Redesigning a minibinder for an Actinoplanes anti-sigma factor antagonist

The target was an anti-sigma factor antagonist from Actinoplanes: MNTYAVAQDDDLDALVVTPLADLDRDVAEEIRPALMSAAGAGRDVVVDLHAVHLIDSAGLGLLVRAHREAKRHGAQLSLAEPSRFVQTVLHTMRLDGVFSVVGSRSGPG

The starting design was a minibinder of 81 residues: MSIDYDALSKEELDQFFRAVGEALEELVEIFEGESDPKKLLEYVKELQKFMEKLAKSLGGKNEDAYEYFKEKIEELIERLQ

Backbone model:
Amino acid sequence: MNTYAVAQDDDLDALVVTPLADLDRDVAEEIRPALMSAAGAGRDVVVDLHAVHLIDSAGLGLLVRAHREAKRHGAQLSLAEPSRFVQTVLHTMRLDGVFSVVGSRSGPG
Amino acid sequence: MSIDYDALSKEELDQFFRAVGEALEELVEIFEGESDPKKLLEYVKELQKFMEKLAKSLGGKNEDAYEYFKEKIEELIERLQ
């Protein structure tokens, strides 16, 4: 049973990592090997947050580390469909300019 | 892009203050030793100022969660000095 999915998106020319639950410590640790491998591959990575309402410090830390890894390899890490709550955290911490955000959800997230 | 903090429920605002405080600890751990210490300290202090102003603008309705954040950020500033 997976708490995330990984797929190639030919239209984006990117690897898409999709958490299937809120990004807490347990979910972040399960995703870490796949996300960091994708980020280190020199290809653009999209983290699809459509199933994520809340993010905690471990989840955010993972996204930042993956972004740094992607940047080291000349690639970009983007966040898709962040909830209103996730957008609020990112904006407040001035991380919305660090990640490329694609599509966003309205309402309580 | 603007954020309407008043659109968040009281419960969401409580989670927000706590999450930002804890996430900031994580970011400091990630960047401590790799980033210019002066720039990292400046970032933390600017966030402290912003969050204090935000808490005041919300009329104190999330006082416990803001105090949790405040304790976290004060501890971080002391560590980075």
């Amino acid at each position: 049973m997976n708490t995330y999915a990984v797929a190639q998106d030919d239209d984006l020319d990117a690897l898409v990592v999709t958490p299937l639950a809120d990004l807490d410590r347990d979910v972040a640790e399960e995703i870490r090997p796949a996300l960091m491998s994708a980020a280190g591959a020199g290809r653009d990575v999209v983290v699809d947050l459509h199933a994520v309402h809340l993010i905690d410090s471990a989840g955010l830390g993972l996204l930042v580390r993956a972004h740094r890894e992607a940047k080291r390899h000349g690639a970009q890490l983007s966040l898709a469909e962040p909830s209103r709550f996730v957008q609020t955290v990112l904006h407040t911490m001035r991380l919305d300019g660090v990640f490329s955000v694609v599509g966003s959800r309205s309402g309580p997230g | 892009m603007s954020i309407d903090y008043d659109a968040l429920s009281k419960e969401e605002l409580d989670q927000f203050f706590r999450a930002v405080g804890e996430a900031l600890e994580e970011l400091v751990e990630i960047f401590e030793g790799e980033s210019d210490p002066k720039k990292l300290l400046e970032y933390v202090k600017e966030l402290q100022k912003f969050m204090e102003k935000l808490a005041k603008s919300l009329g104190g309705k999330n006082e416990d969660a803001y105090e949790y954040f405040k304790e976290k950020i004060e501890e971080l500033i002391e560590r980075l000095q």

The site had two neighbouring, largely helical stretches. One offered Ser57, Gly61, Val64, Arg65 and Arg68, while the other ran from Arg84 to Leu95 and included the hydrophobic Phe85, Val89 and Met93. The binder laid its first helix across both, with support from its opening loop and second helix. As we go, residues numbered 53 or higher belong to the target, and lower ones to the binder.

The structures and the effects on binding were all computed from a model of the interface, never measured. Each trial was built on and compared with the best design so far, which I will call the reference.

Trial 1 was E26D, shortening a first-helix glutamate that lay against Gly61 and formed a salt bridge with Arg65. The change was predicted to be tolerated, and like every tie, it was not kept. Aspartate lost both contacts and only grazed Ser57, suggesting that the bridge contributed little.

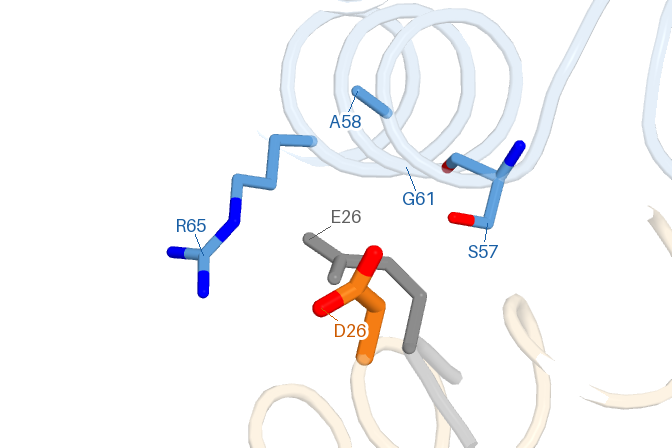
E26D is shown near Ser57, Gly61 and Arg65, with the old side chain gray, the new one orange and target residues blue. Only one of the repeated predictions is pictured each time, with dashes for its possible hydrogen bonds; the text follows the consensus of the predictions, so the two can differ.

Trial 2 combined three loop changes, Y5A, L8I and E34P. Tyr5 had touched Thr88 and hydrogen-bonded to Thr92, Leu8 had met Arg84 and Thr88, and Glu34 had paired with Arg68. The set was predicted to be severely damaging. The binder could no longer be placed reliably, leaving no new contacts to interpret. Proline may have strained its loop, or several small losses may have added up.

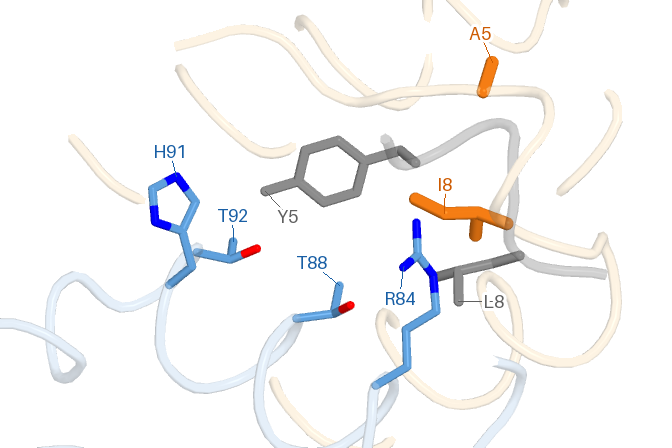
L8I and Y5A are overlaid on the reference pose beside Arg84, Thr88 and Thr92.

Trial 3, L8Y, put an aromatic ring where the loop leucine had rested on Arg84 and Thr88. It was predicted to be tolerated. Tyrosine contacted Phe85 and Thr88 and hydrogen-bonded to Thr88 and the Arg84 backbone. Perhaps those bonds only repaid the cost of displacing water.

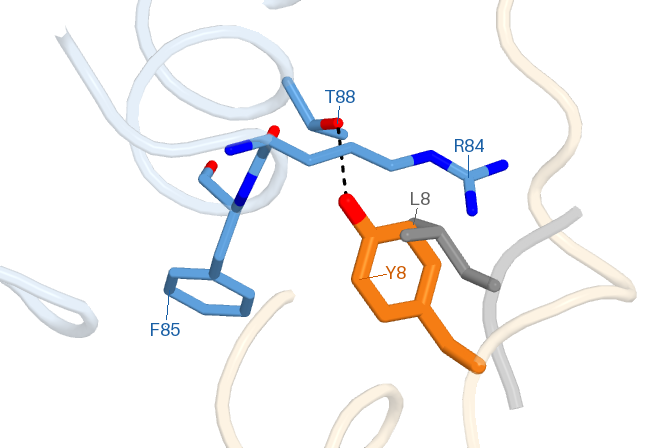
L8Y is shown with Arg84, Phe85 and Thr88.

In trial 4, F31M replaced a first-helix ring that covered Val64 and Arg68. The predicted effect was neutral. Methionine kept only Arg68, which neighbouring Ile30 stopped touching, so a ring did not seem essential here.

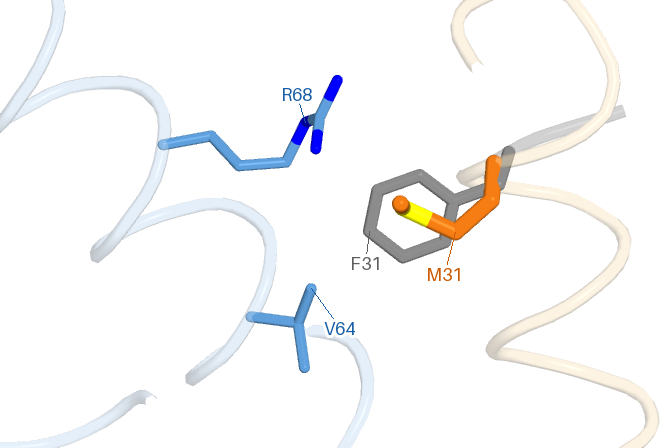
F31M appears beside Val64 and Arg68.

Trial 5 brought together D4S, A7V and L24R. In the loop, Asp4 had no lasting partner and Ala7 just reached Arg84, while Leu24 in the first helix leaned on Met93. The combination was predicted to be highly damaging, and no dependable bound arrangement emerged. Placing a charge beside hydrophobic Met93 was a plausible cause, although the arginine was never tried alone.

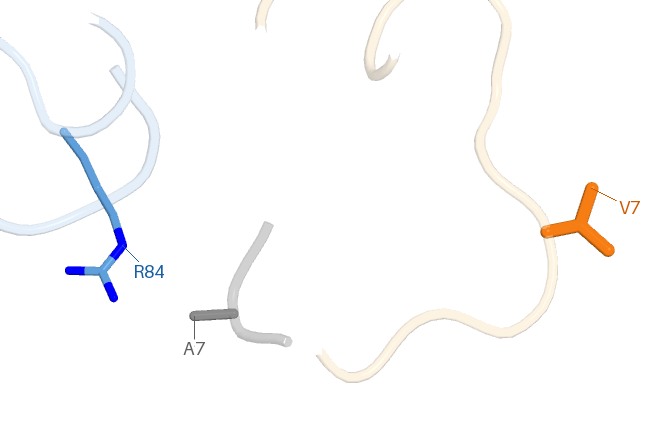
A7V is overlaid on the reference pose next to Arg84.

Trial 6, E26H, returned to the glutamate facing Gly61 and Arg65. Histidine was predicted to be tolerated. It settled against Ser57 instead, another sign that the Arg65 salt bridge was dispensable.

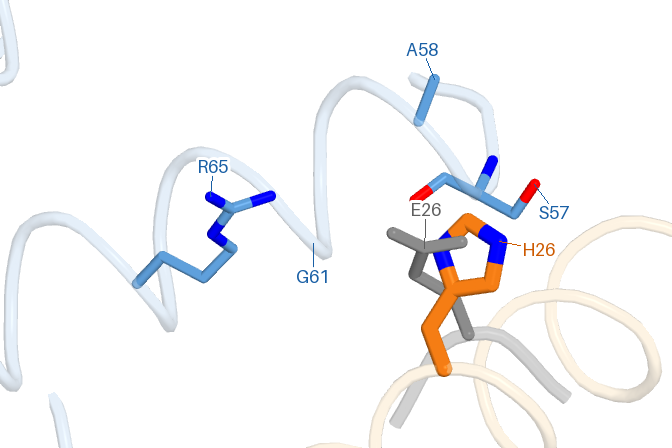
E26H is shown with Ser57, Gly61 and Arg65.

Trial 7 made E26A, L27E and E46Y. Besides that same glutamate, it replaced Leu27, which sat against Val64 and Met93, and second-helix Glu46, which brushed Arg94. This was predicted to be damaging. Ala26 scarcely reached Ser57, Glu27 traded the leucine's partners for Leu95, Tyr46 lay along Arg94, and Leu47 gained Met93. Since position 26 had been forgiving, the likeliest culprit was a carboxylate at 27, poorly suited to a hydrophobic patch.

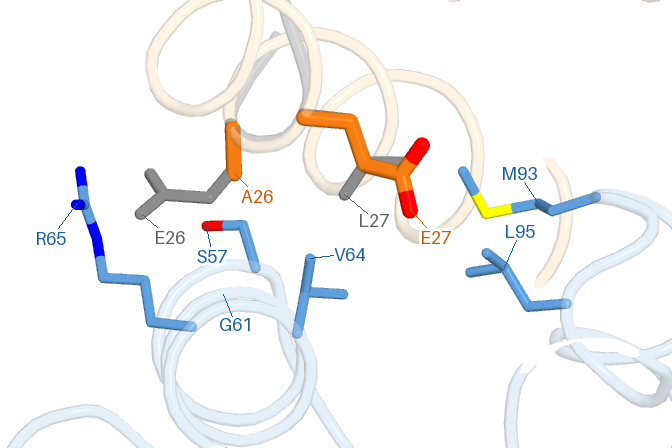
L27E and E26A appear among Ser57, Val64, Arg65, Met93 and Leu95.

In trial 8, E34F removed the loop charge that paired with Arg68. The change was predicted to be tolerated. Phenylalanine rested against the same arginine, so a ring contact may have stood in for the salt bridge.

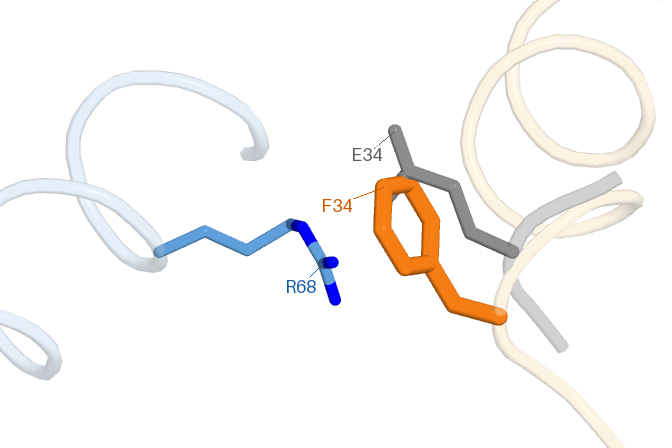
E34F is shown beside Arg68.

Trial 9 was Y5P, at the loop tyrosine that touched Thr88 and hydrogen-bonded to Thr92. Predicted binding was essentially unchanged. Proline made no persistent contact, which suggested that losing the tyrosine's interactions could not alone explain trial 2.

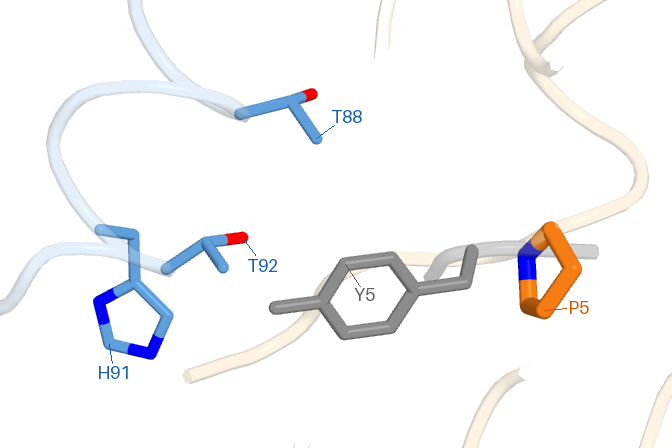
Y5P is shown with Thr88, His91 and Thr92.

Trial 10, E12H, altered a first-helix residue in faint contact with Phe85. It was predicted to be tolerated. Histidine skimmed His53, Leu54 and Phe85, probably too lightly to matter.

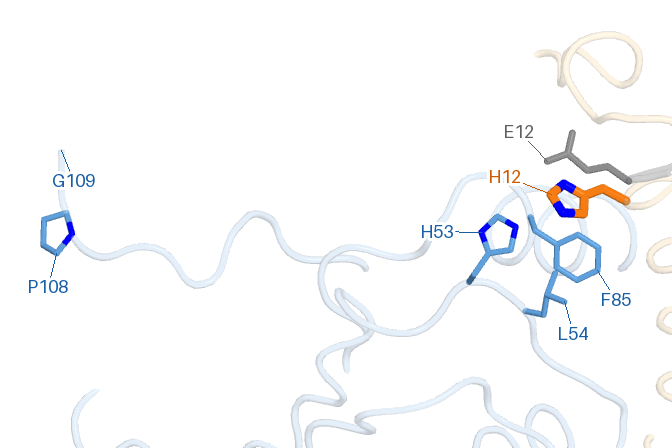
E12H appears near His53, Leu54 and Phe85.

Trial 11, L24F, enlarged a leucine that leaned on Met93. The prediction was neutral. Phenylalanine kept that contact, while Ala7 gained Arg84 and Leu47 gained Met93. The position apparently had room for a larger hydrophobic group without needing one.

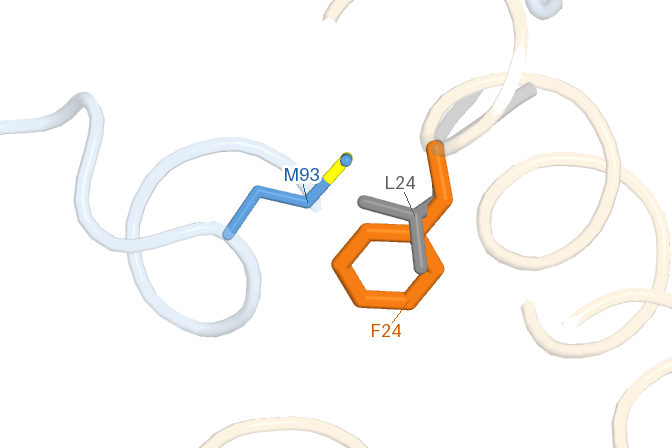
L24F is shown against Met93.

In trial 12, Q15A trimmed a first-helix glutamine lying on Phe85. This was predicted to be tolerated. Alanine still reached the ring, and Ala7 and Glu12 picked up Arg84 and His53, respectively. The amide evidently added little.

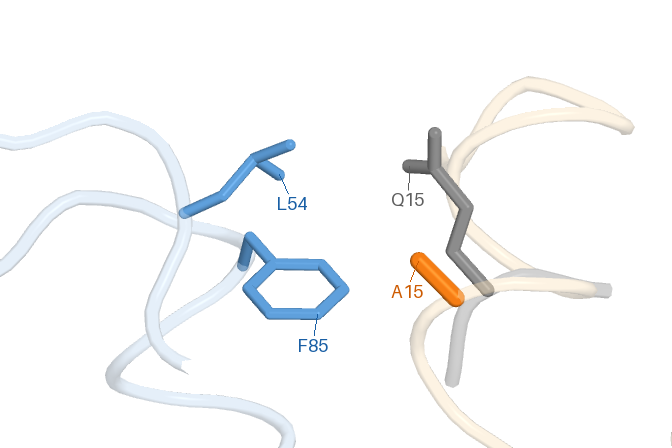
Q15A appears with Leu54 and Phe85.

Trial 13, E22A, removed a first-helix charge at the fringe of Ser57. No real difference was predicted. Alanine made the same glancing contact, as one might expect at the rim of an interface.

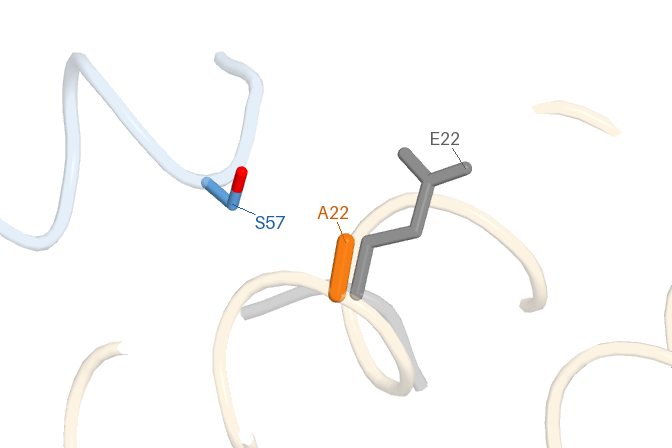
E22A is shown near Ser57.

Trial 14 was L47I, at a second-helix leucine that contacted Thr92. The change was predicted to be advantageous, and this design became the reference. Isoleucine engaged Met93 and Arg94 instead. It is the same size as leucine but branches closer to the backbone, so shape probably mattered. Reaching Met93 was unlikely to be the whole story, because Leu47 had done that in trial 11 without benefit.

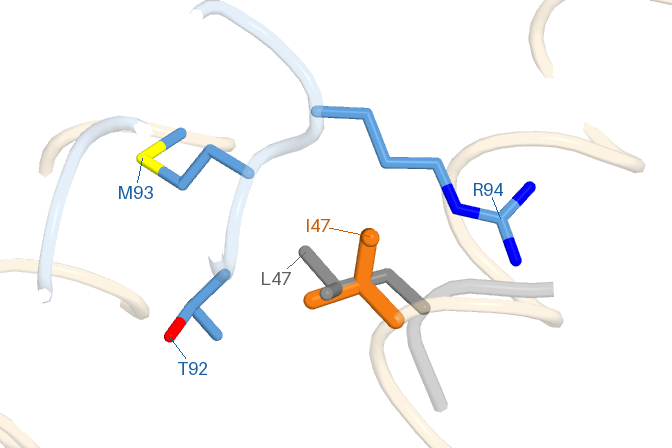
L47I is shown with Thr92, Met93 and Arg94.

Trial 15 added A19V, S35V and F50H. Ala19 in the first helix had grazed Ile55, Ser35 in the loop had no regular partner, and Phe50 in the second helix had rested on Thr92. Together they were predicted to be advantageous, and all three joined L47I in the reference. Val19 reached Asp56 and Val89, Val35 stayed clear of the target, His50 only brushed Thr92, and Ile47 lost Arg94. Valine may have filled a gap at position 19, but no variant separated its effect from the others.

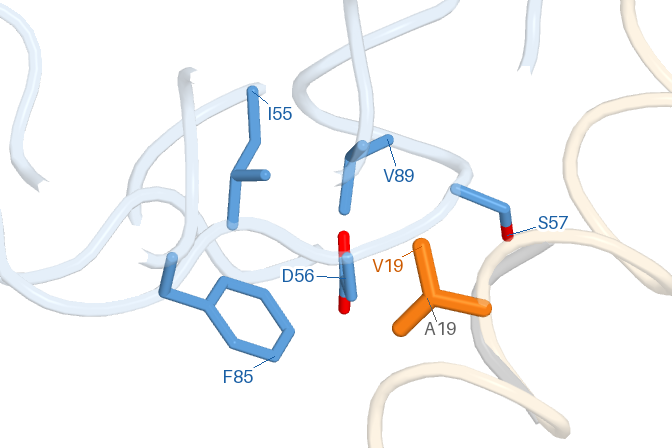
A19V appears among Ile55, Asp56, Phe85 and Val89.

Trial 16 combined E22G, L27M and E34G. Glu22 had skimmed Ser57, Leu27 by now touched Val64, Met93 and Leu95, and Glu34 bridged to Arg68. The set was predicted to be tolerated. Gly22 stayed near Ser57, Met27 kept only Val64, and Gly34 lost the bridge. Elsewhere, Glu26 replaced Ala23 against Ser57, and Tyr43 gained Arg94. An uncharged, greasy side chain at 27 may have been enough, and the Arg68 bridge looked optional.

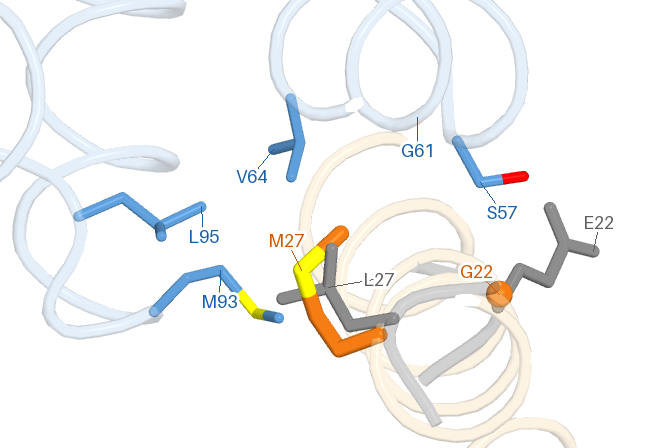
L27M and E22G are shown with Ser57, Val64, Met93 and Leu95.

In trial 17, F16L shrank a first-helix side chain spanning Phe85, Thr88, Val89 and Thr92. It was predicted to be tolerated. Leucine held Thr88 and Val89, while binder Met51 picked up Thr92, possibly compensating.

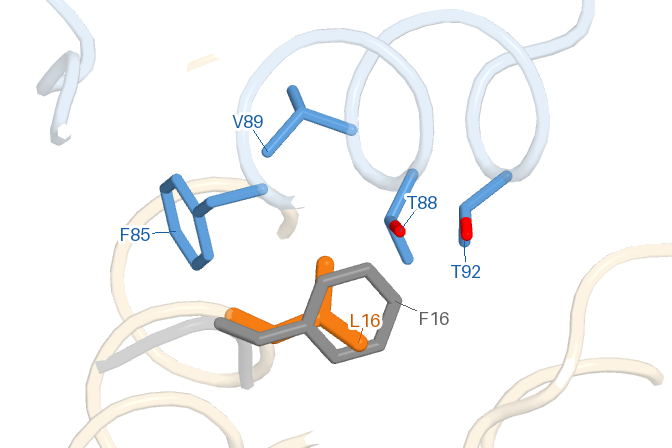
F16L appears with Phe85, Thr88, Val89 and Thr92.

Trial 18 made L24Y, L27F and F31Y along the first helix. Leu24 had touched Met93, Leu27 had met Val64, Met93 and Leu95, and Phe31 had covered Val64 and Arg68. The trio was predicted to be damaging. All three kept their partners and Phe27 added Leu60, but Ala23 lost Ser57 and Ile47 lost Met93. The combined bulk may have disturbed the surrounding fit.

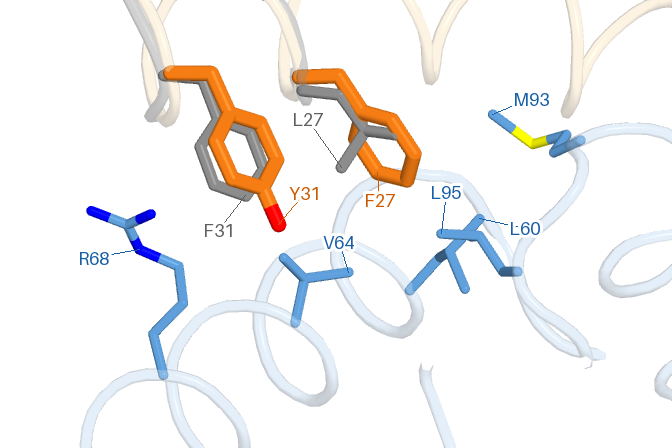
L27F and F31Y are shown with Leu60, Val64, Arg68, Met93 and Leu95.

The best design overall came from trial 15 and carried A19V, S35V, L47I and F50H. It was predicted to bind far better than the start, with a confidently modelled interface: MSIDYDALSKEELDQFFRVVGEALEELVEIFEGEVDPKKLLEYVKEIQKHMEKLAKSLGGKNEDAYEYFKEKIEELIERLQ

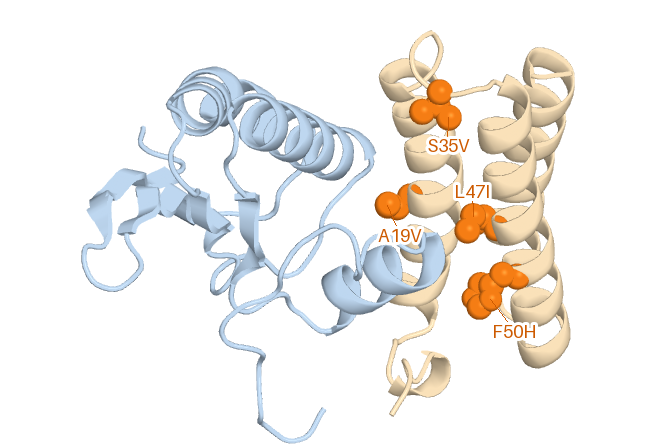
The final complex has the target in pale blue, the binder in pale orange and the side chains that differ from the start as orange spheres.

So what did this target want? The predictions favored a snug hydrophobic face around Met93, Val64 and Val89. Binder Val20, Ala23, Leu24, Leu27, Tyr43 and Ile47 surrounded Met93, with Tyr43 also hydrogen-bonding to its backbone, although positions 20, 23 and 43 were never varied. Phe16 covered Thr88 and Val89, and Ile30 and Phe31 covered Val64. Isoleucine was preferred to leucine at 47, and valine at 19 was favored in company with Val35 and His50. Positions 16, 24, 27 and 31 each accepted another nonpolar side chain, while the salt bridges from 26 and 34 could each be spared.

The predictions argued against combinations that put a charge at 24 or 27, enlarged 24, 27 and 31 at once, or altered the opening loop alongside a proline at 34. On the whole, they favored modest adjustments of shape around the hydrophobic centre over extra bulk or extra polar contacts at the rim.